Nanobody recognition of a bacterial plasmid maintenance system killer protein

A protein surface that mixes hydrocarbon, charged side chains and exposed backbone poses a chemical problem: a binder must cover the nonpolar parts while compensating any polar group it takes out of water. The site studied here, formed by helices and loops of a bacterial plasmid maintenance system killer protein, was such a surface, and the binder was a nanobody (VHH). All structures and binding outcomes described here were computational predictions, and none was measured.

Target sequence: MIINFADKVTEDIFNGLDSKAARSVPQTIWRTAVRKLDMINAAAEIRDLRVPPANRLEKLKGNLSDFYSIRINDQYRIIFRWNNHNAEDVLITDYH

Starting nanobody: QVQLQESGGGLVQPGGSLRLSCAASGFIFDLASMSWVRQAPEKGLEWVSTIRKFDGPTYYKDSVKGRFTVSRDNAKNTLYLQMNSLKPEDAAQYYCARPPSLDINPRSLDIDLRGQGTQVTVSS

This is the structural model for those sequences.
Amino acid sequence: MIINFADKVTEDIFNGLDSKAARSVPQTIWRTAVRKLDMINAAAEIRDLRVPPANRLEKLKGNLSDFYSIRINDQYRIIFRWNNHNAEDVLITDYH
Amino acid sequence: QVQLQESGGGLVQPGGSLRLSCAASGFIFDLASMSWVRQAPEKGLEWVSTIRKFDGPTYYKDSVKGRFTVSRDNAKNTLYLQMNSLKPEDAAQYYCARPPSLDINPRSLDIDLRGQGTQVTVSS
């Protein structure tokens, strides 16, 4: 279950608010992003997010080693912490 | 701002049909799950039906399954409830509702946004 979002952009997109903040992410990915956020919110365990395989669930390295990642497309992903059935600091971000 | 407006209520005989509509504005309708809830006089709020984001799936209270059909037209930002084979116990104020985005229970009465409602009366 999602506990909180790391930024206003991610929160606004998930709530269907067409705000200036939300528009910093291309609207073309919003349906996919919301679908993936719904998967994170519904997941009972982190391994549930291995399905579908297109999620490319991974644990990140380096300065993001506390984060998991699932893919939106070649440019965007969702990163989040996972604790005790909950997702924290949920963020839509690009691959850089 | 963010609004829901119901219409299509009225007086109908038992066995009759009505189609309720709900116009949504101020949010991206396609990205929201939508519900119908109802309240009879001096009774609590009762969940009727839910349609998930995009184009479903759909869920129904057991007593309305097979008689009611929830649908959405995302291009027109409109939620519908087709009510067939109406019974006196279906008489109520019907509300279009948006549950919180984090609520995964389709039968939940947690409501982020609700309209003013439309009255359905079934006379014997």

Residues were numbered sequentially along each chain, rather than by an antibody convention. Each mutant was made from, and compared with, the best design up to that point, called the current lead.

1. The first mutant changed I to K at position 104, in the binding loop CDR3, where isoleucine only grazed target N41. The predicted effect was strongly negative. No reliable binding pose emerged. A charge may have been costly at this edge of the interface, though so slight a contact hardly explained the size of the loss.

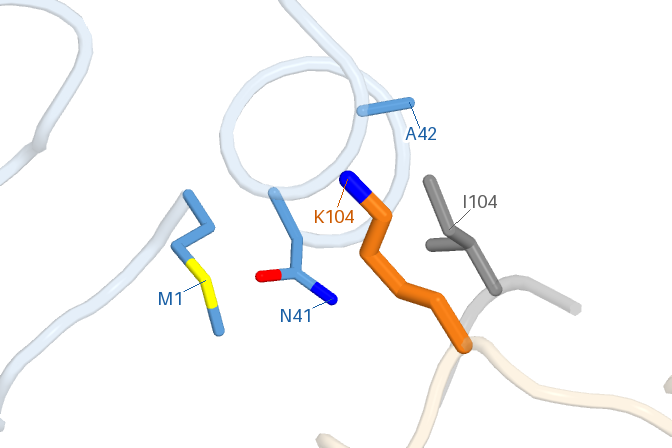
I to K at position 104, with the old side chain in gray, the new one in orange, and target M1, N41 and A42 in blue. The close-ups each come from a single predicted structure, whose polar contacts are dashed; the discussion ignores those that don't recur across predictions.

2. In CDR1, L to I at position 31 rearranged a side chain that lay against target G16 and V34. This had a large negative predicted effect, and the nanobody could no longer be placed with confidence. Isoleucine matches leucine in size but branches next to the backbone, so shape was the likely cause.

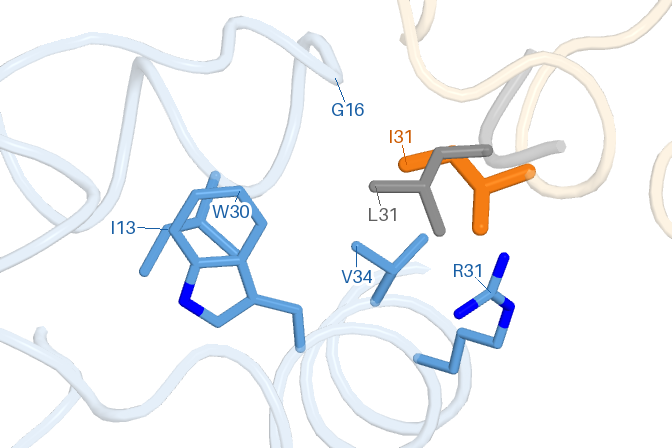
L to I at position 31, with target I13, G16, W30, R31 and V34.

3. The mutation K to S at position 53, in CDR2, replaced a lysine that rested on target V34 and formed a salt bridge with D38. The prediction was sharply negative, with the binding geometry left uncertain. Serine, short and neutral, presumably could not stand in for that charge pair.

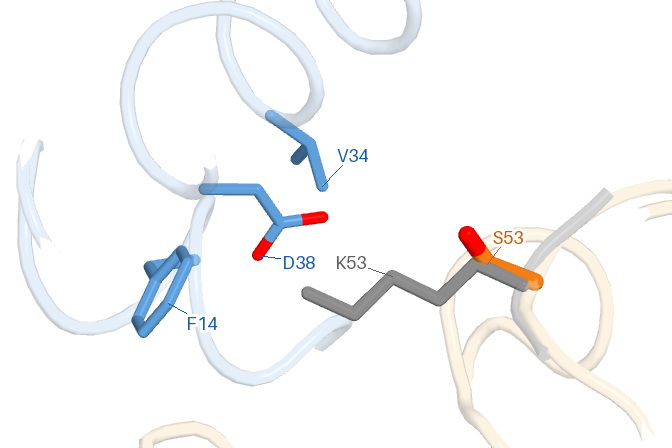
K to S at position 53, overlaid on the earlier pose, with target F14, V34 and D38.

4. F to N at position 27 exchanged a CDR1 ring that had only marginal contact with target G16. The predicted effect was heavily negative, and no dependable complex was obtained. Target contacts offered little explanation; the ring may instead have supported the fold of its own loop.

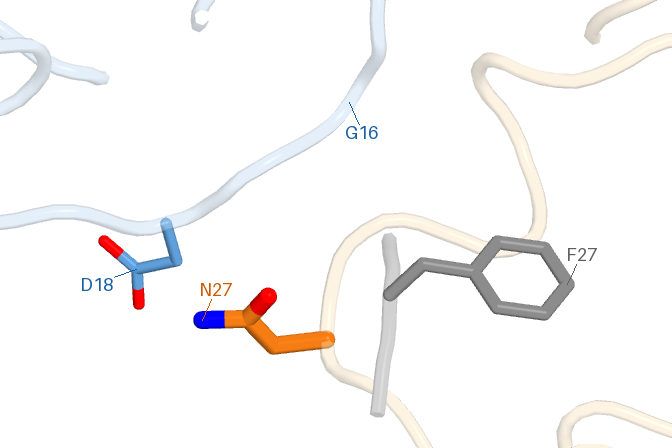
F to N at position 27, overlaid on the earlier pose, with target G16 and D18.

5. P to F at position 106 altered a CDR3 residue that had no consistent contact with the target. The computed effect was strongly negative, and the mutant's pose was unresolved. Because proline restricts the backbone, its replacement may have disturbed the shape of CDR3.

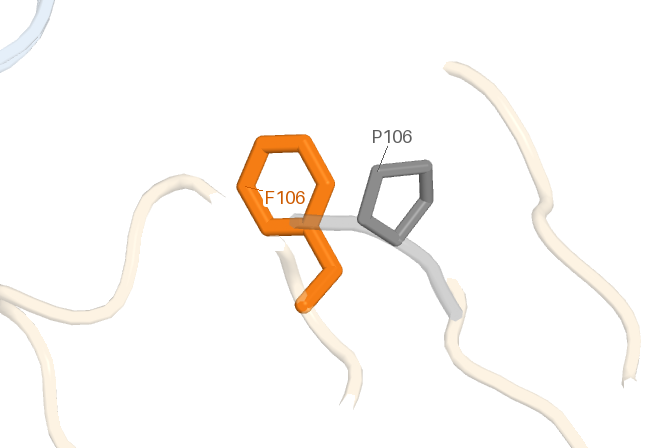
P to F at position 106, with no target residue near enough to draw.

6. In CDR2, F to E at position 54 replaced a ring that leaned on target R31 and V34. A large negative effect was predicted, with no trustworthy pose. Although glutamate can pair with arginine, the position probably needed a nonpolar surface to cover the valine and the arginine's hydrocarbon stem.

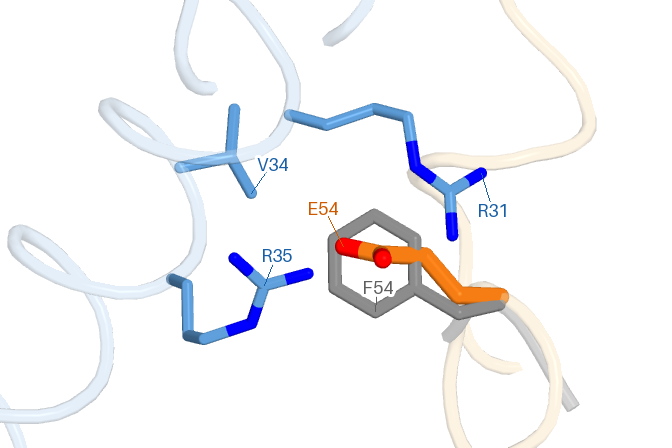
F to E at position 54, overlaid on the earlier pose, with target R31, V34 and R35.

7. L to F at position 102 enlarged a CDR3 residue that nestled against target I2 and F14 and hydrogen-bonded through its backbone to N41. The predicted effect was negative. Phenylalanine kept the hydrogen bond and the contact with F14 but lost I2, suggesting that a flat ring fitted this patch less well than leucine's forked tip.

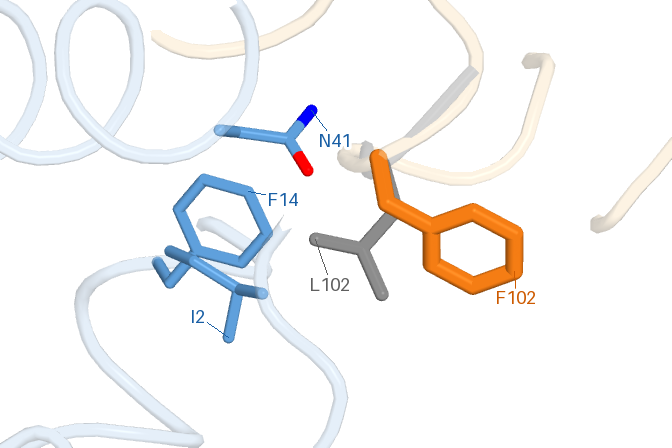
L to F at position 102, with target I2, F14 and N41.

8. L to S at position 102 put a small polar group in place of the same leucine, beside target I2 and F14. Here the prediction was strongly negative, and no convincing pose was found. Serine probably gave up the nonpolar contacts while bringing a hydroxyl into a patch ill suited to it.

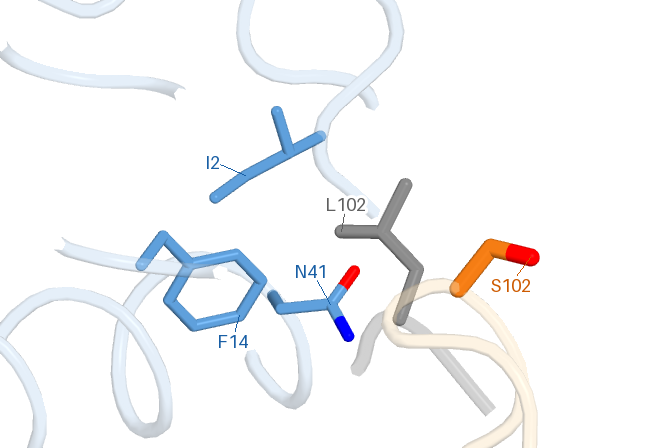
L to S at position 102, overlaid on the earlier pose, with target I2, F14 and N41.

9. F to D at position 54 again replaced the ring lying on target R31 and V34. The predicted effect was negative and large, and the complex could not be modelled reliably. As with glutamate, a nearby positive charge apparently could not make up for the lost aromatic surface.

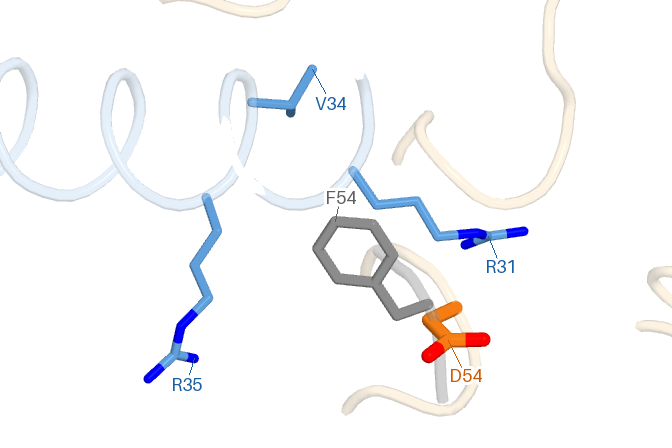
F to D at position 54, with target R31, V34 and R35.

10. S to A at position 101 removed a hydroxyl from CDR3. The serine had touched target F14 and hydrogen-bonded to its backbone and to N15. The predicted effect was positive, and this mutant became the current lead. Alanine retained only the packing against F14. The hydrogen bonds may have returned less than it cost to strip water from the hydroxyl.

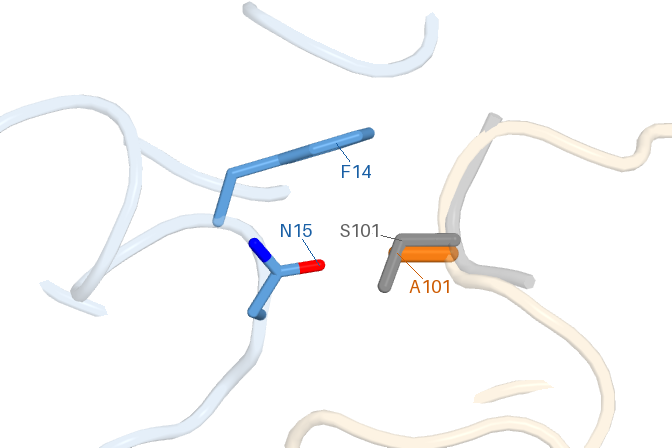
S to A at position 101, with target F14 and N15.

11. G to D at position 56 added an acid in CDR2, where glycine had no lasting target contact. The prediction was positive, and the mutation was carried forward with A101. The aspartate itself made no steady contact, but binder D55 gained a salt bridge with target R35, while binder K53 lost its packing against target D38. The benefit was probably indirect, through loop shape or general attraction to the target's arginines.

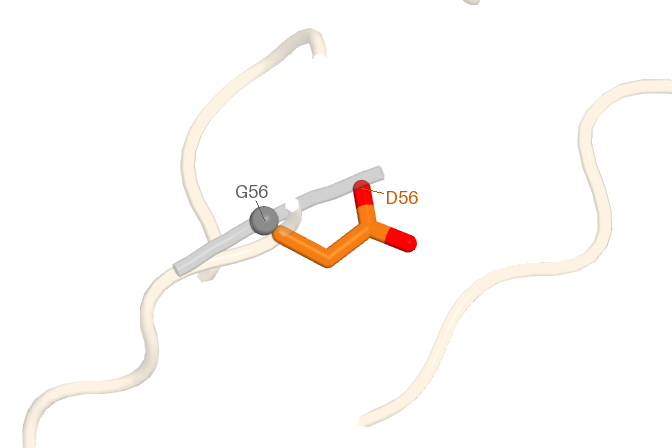
G to D at position 56, with no target residue near enough to draw.

12. D to E at position 30 lengthened a CDR1 acid that formed a salt bridge with target R31. The predicted effect was essentially neutral, so the current lead kept aspartate. Glutamate made the same bridge, suggesting that the flexible arginine could accommodate either length.

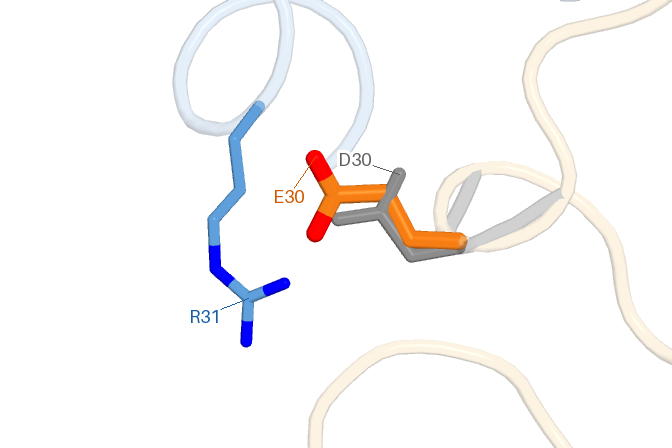
D to E at position 30, with target R31.

13. G to L at position 26 added bulk where CDR1 just brushed target L17. Little change was predicted, and the mutation was not retained. Leucine found no stable partner on the target, and binder I28 lost contact with target W30. The added hydrocarbon seemingly had nothing to cover.

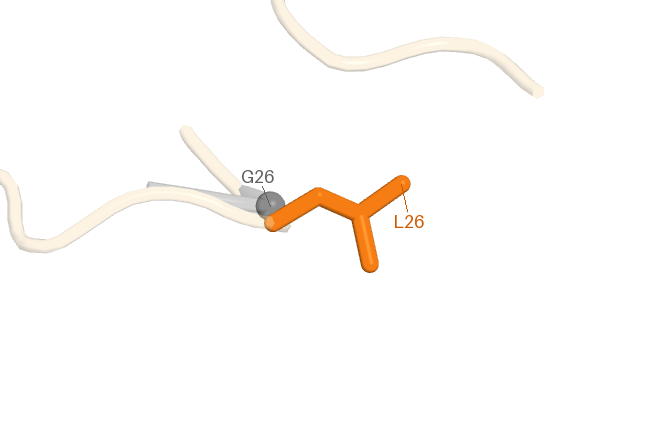
G to L at position 26, with no target residue near enough to draw.

14. L to F at position 31 replaced a leucine that, in the current lead, touched target G16, W30, R31 and V34. With a positive predicted effect, this mutant took over as the current lead. The ring met the same residues and plausibly filled the space among them more fully. Elsewhere, binder L102 gained packing against target N41, and binder K53 lost contact with target V34.

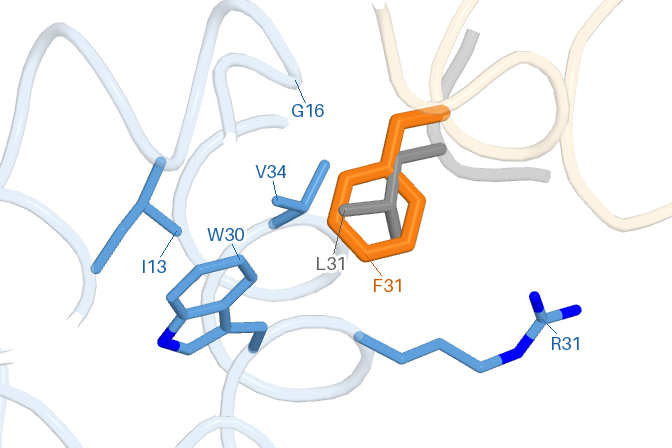
L to F at position 31, with target I13, G16, W30, R31 and V34.

15. I to Y at position 28 changed a CDR1 residue that sat against target G16 and W30, with a backbone-to-backbone hydrogen bond to G16. The computed effect was negative. Tyrosine preserved these interactions and also reached target D18, so the contacts alone did not explain the result. The larger, more polar ring may have been harder to accommodate.

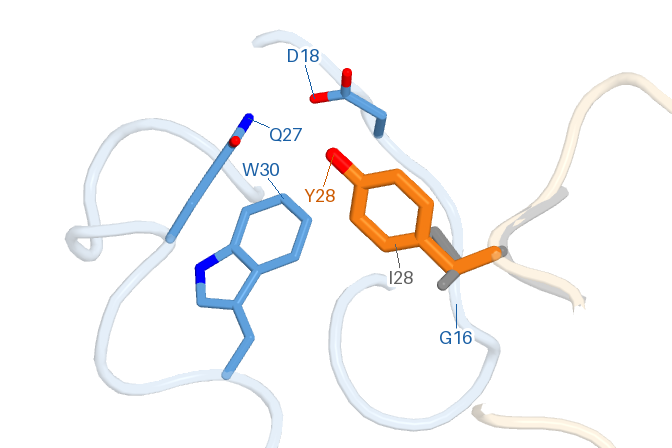
I to Y at position 28, with target G16, D18, Q27 and W30.

16. F to V at position 31 shrank the side chain lodged among target G16, W30, R31 and V34. A strongly negative effect was predicted. Valine reached only R31 and V34; binder L102 also lost its packing against target N41, although binder K53 regained packing against target D38. Both shorter reach and branching beside the backbone, a feature shared with isoleucine, probably contributed.

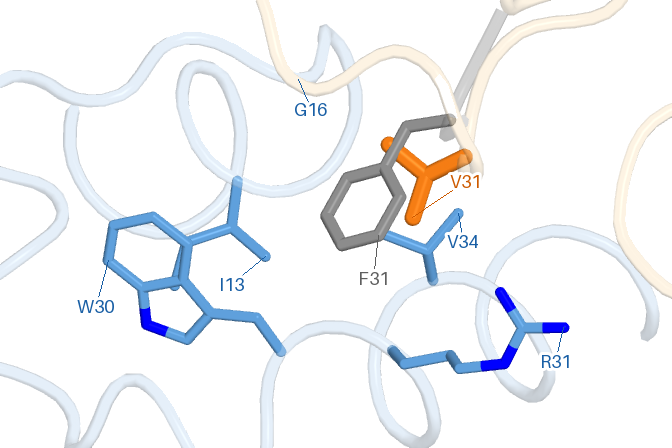
F to V at position 31, with target I13, G16, W30, R31 and V34.

17. D to Y at position 55 replaced the CDR2 acid paired with target R35. The prediction was negative. Tyrosine lay against the same arginine, but that contact was apparently worth less than the salt bridge.

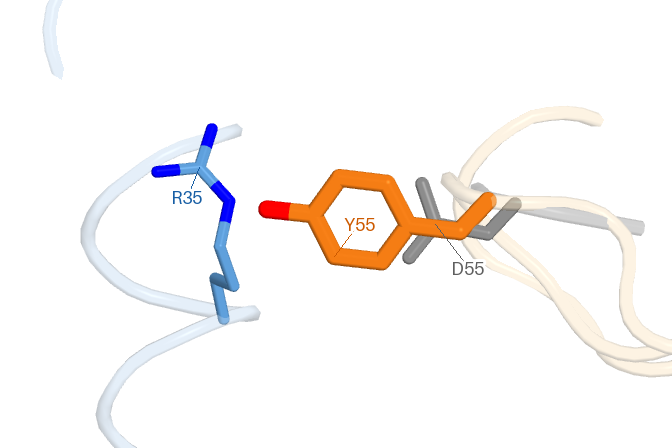
D to Y at position 55, with target R35.

18. L to G at position 102 removed the side chain that touched target I2, F14 and N41. The predicted effect was negative. The backbone hydrogen bond to N41 survived and binder I28 gained contact with target D18, but the packing at position 102 vanished, which likely accounted for the loss.

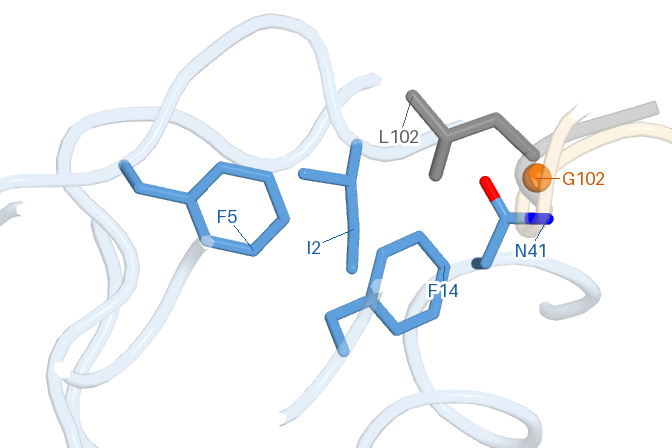
L to G at position 102, with target I2, F5, F14 and N41.

The best design overall was mutant 14, which combined S to A at position 101, G to D at position 56 and L to F at position 31. Relative to the start, the predicted effect was strongly positive, and the interface was modelled with confidence.

Final nanobody: QVQLQESGGGLVQPGGSLRLSCAASGFIFDFASMSWVRQAPEKGLEWVSTIRKFDDPTYYKDSVKGRFTVSRDNAKNTLYLQMNSLKPEDAAQYYCARPPALDINPRSLDIDLRGQGTQVTVSS

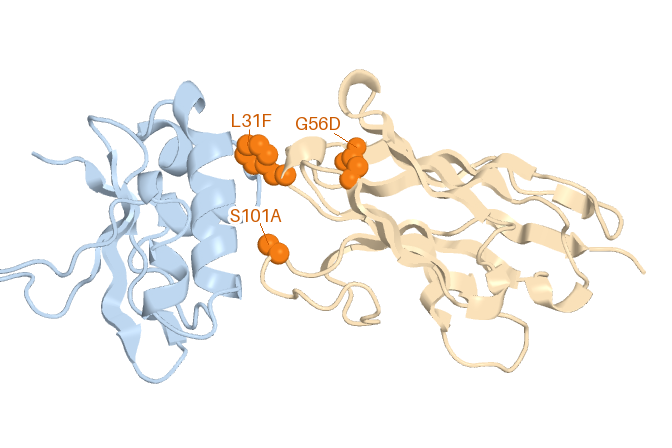
The final complex, with the target in pale blue, the nanobody in pale orange and the side chains that differ from the start as orange spheres.

Against this target, the predictions favored well-fitted nonpolar side chains flanked by salt bridges. The packing came from binder F31 among target G16, W30, R31 and V34; binder F54 on target R31, V34 and R35; binder I28 on target G16 and W30; and binder L102 on target I2, F14 and N41. The backbones of I28 and L102 added hydrogen bonds, and a small nonpolar alanine at position 101 suited target F14. The favored charges were either acid at position 30 for target R31, lysine at 53 for target D38, and aspartate at 55 for target R35, with another aspartate beside it at 56. The predictions argued against isoleucine or valine at 31, acids at 54, serine at 53, tyrosine at 28 or 55, and phenylalanine, serine or glycine at 102. They also favored keeping binder F27, I104 and P106, where the replacements tried were costly despite little or no direct contact with the target.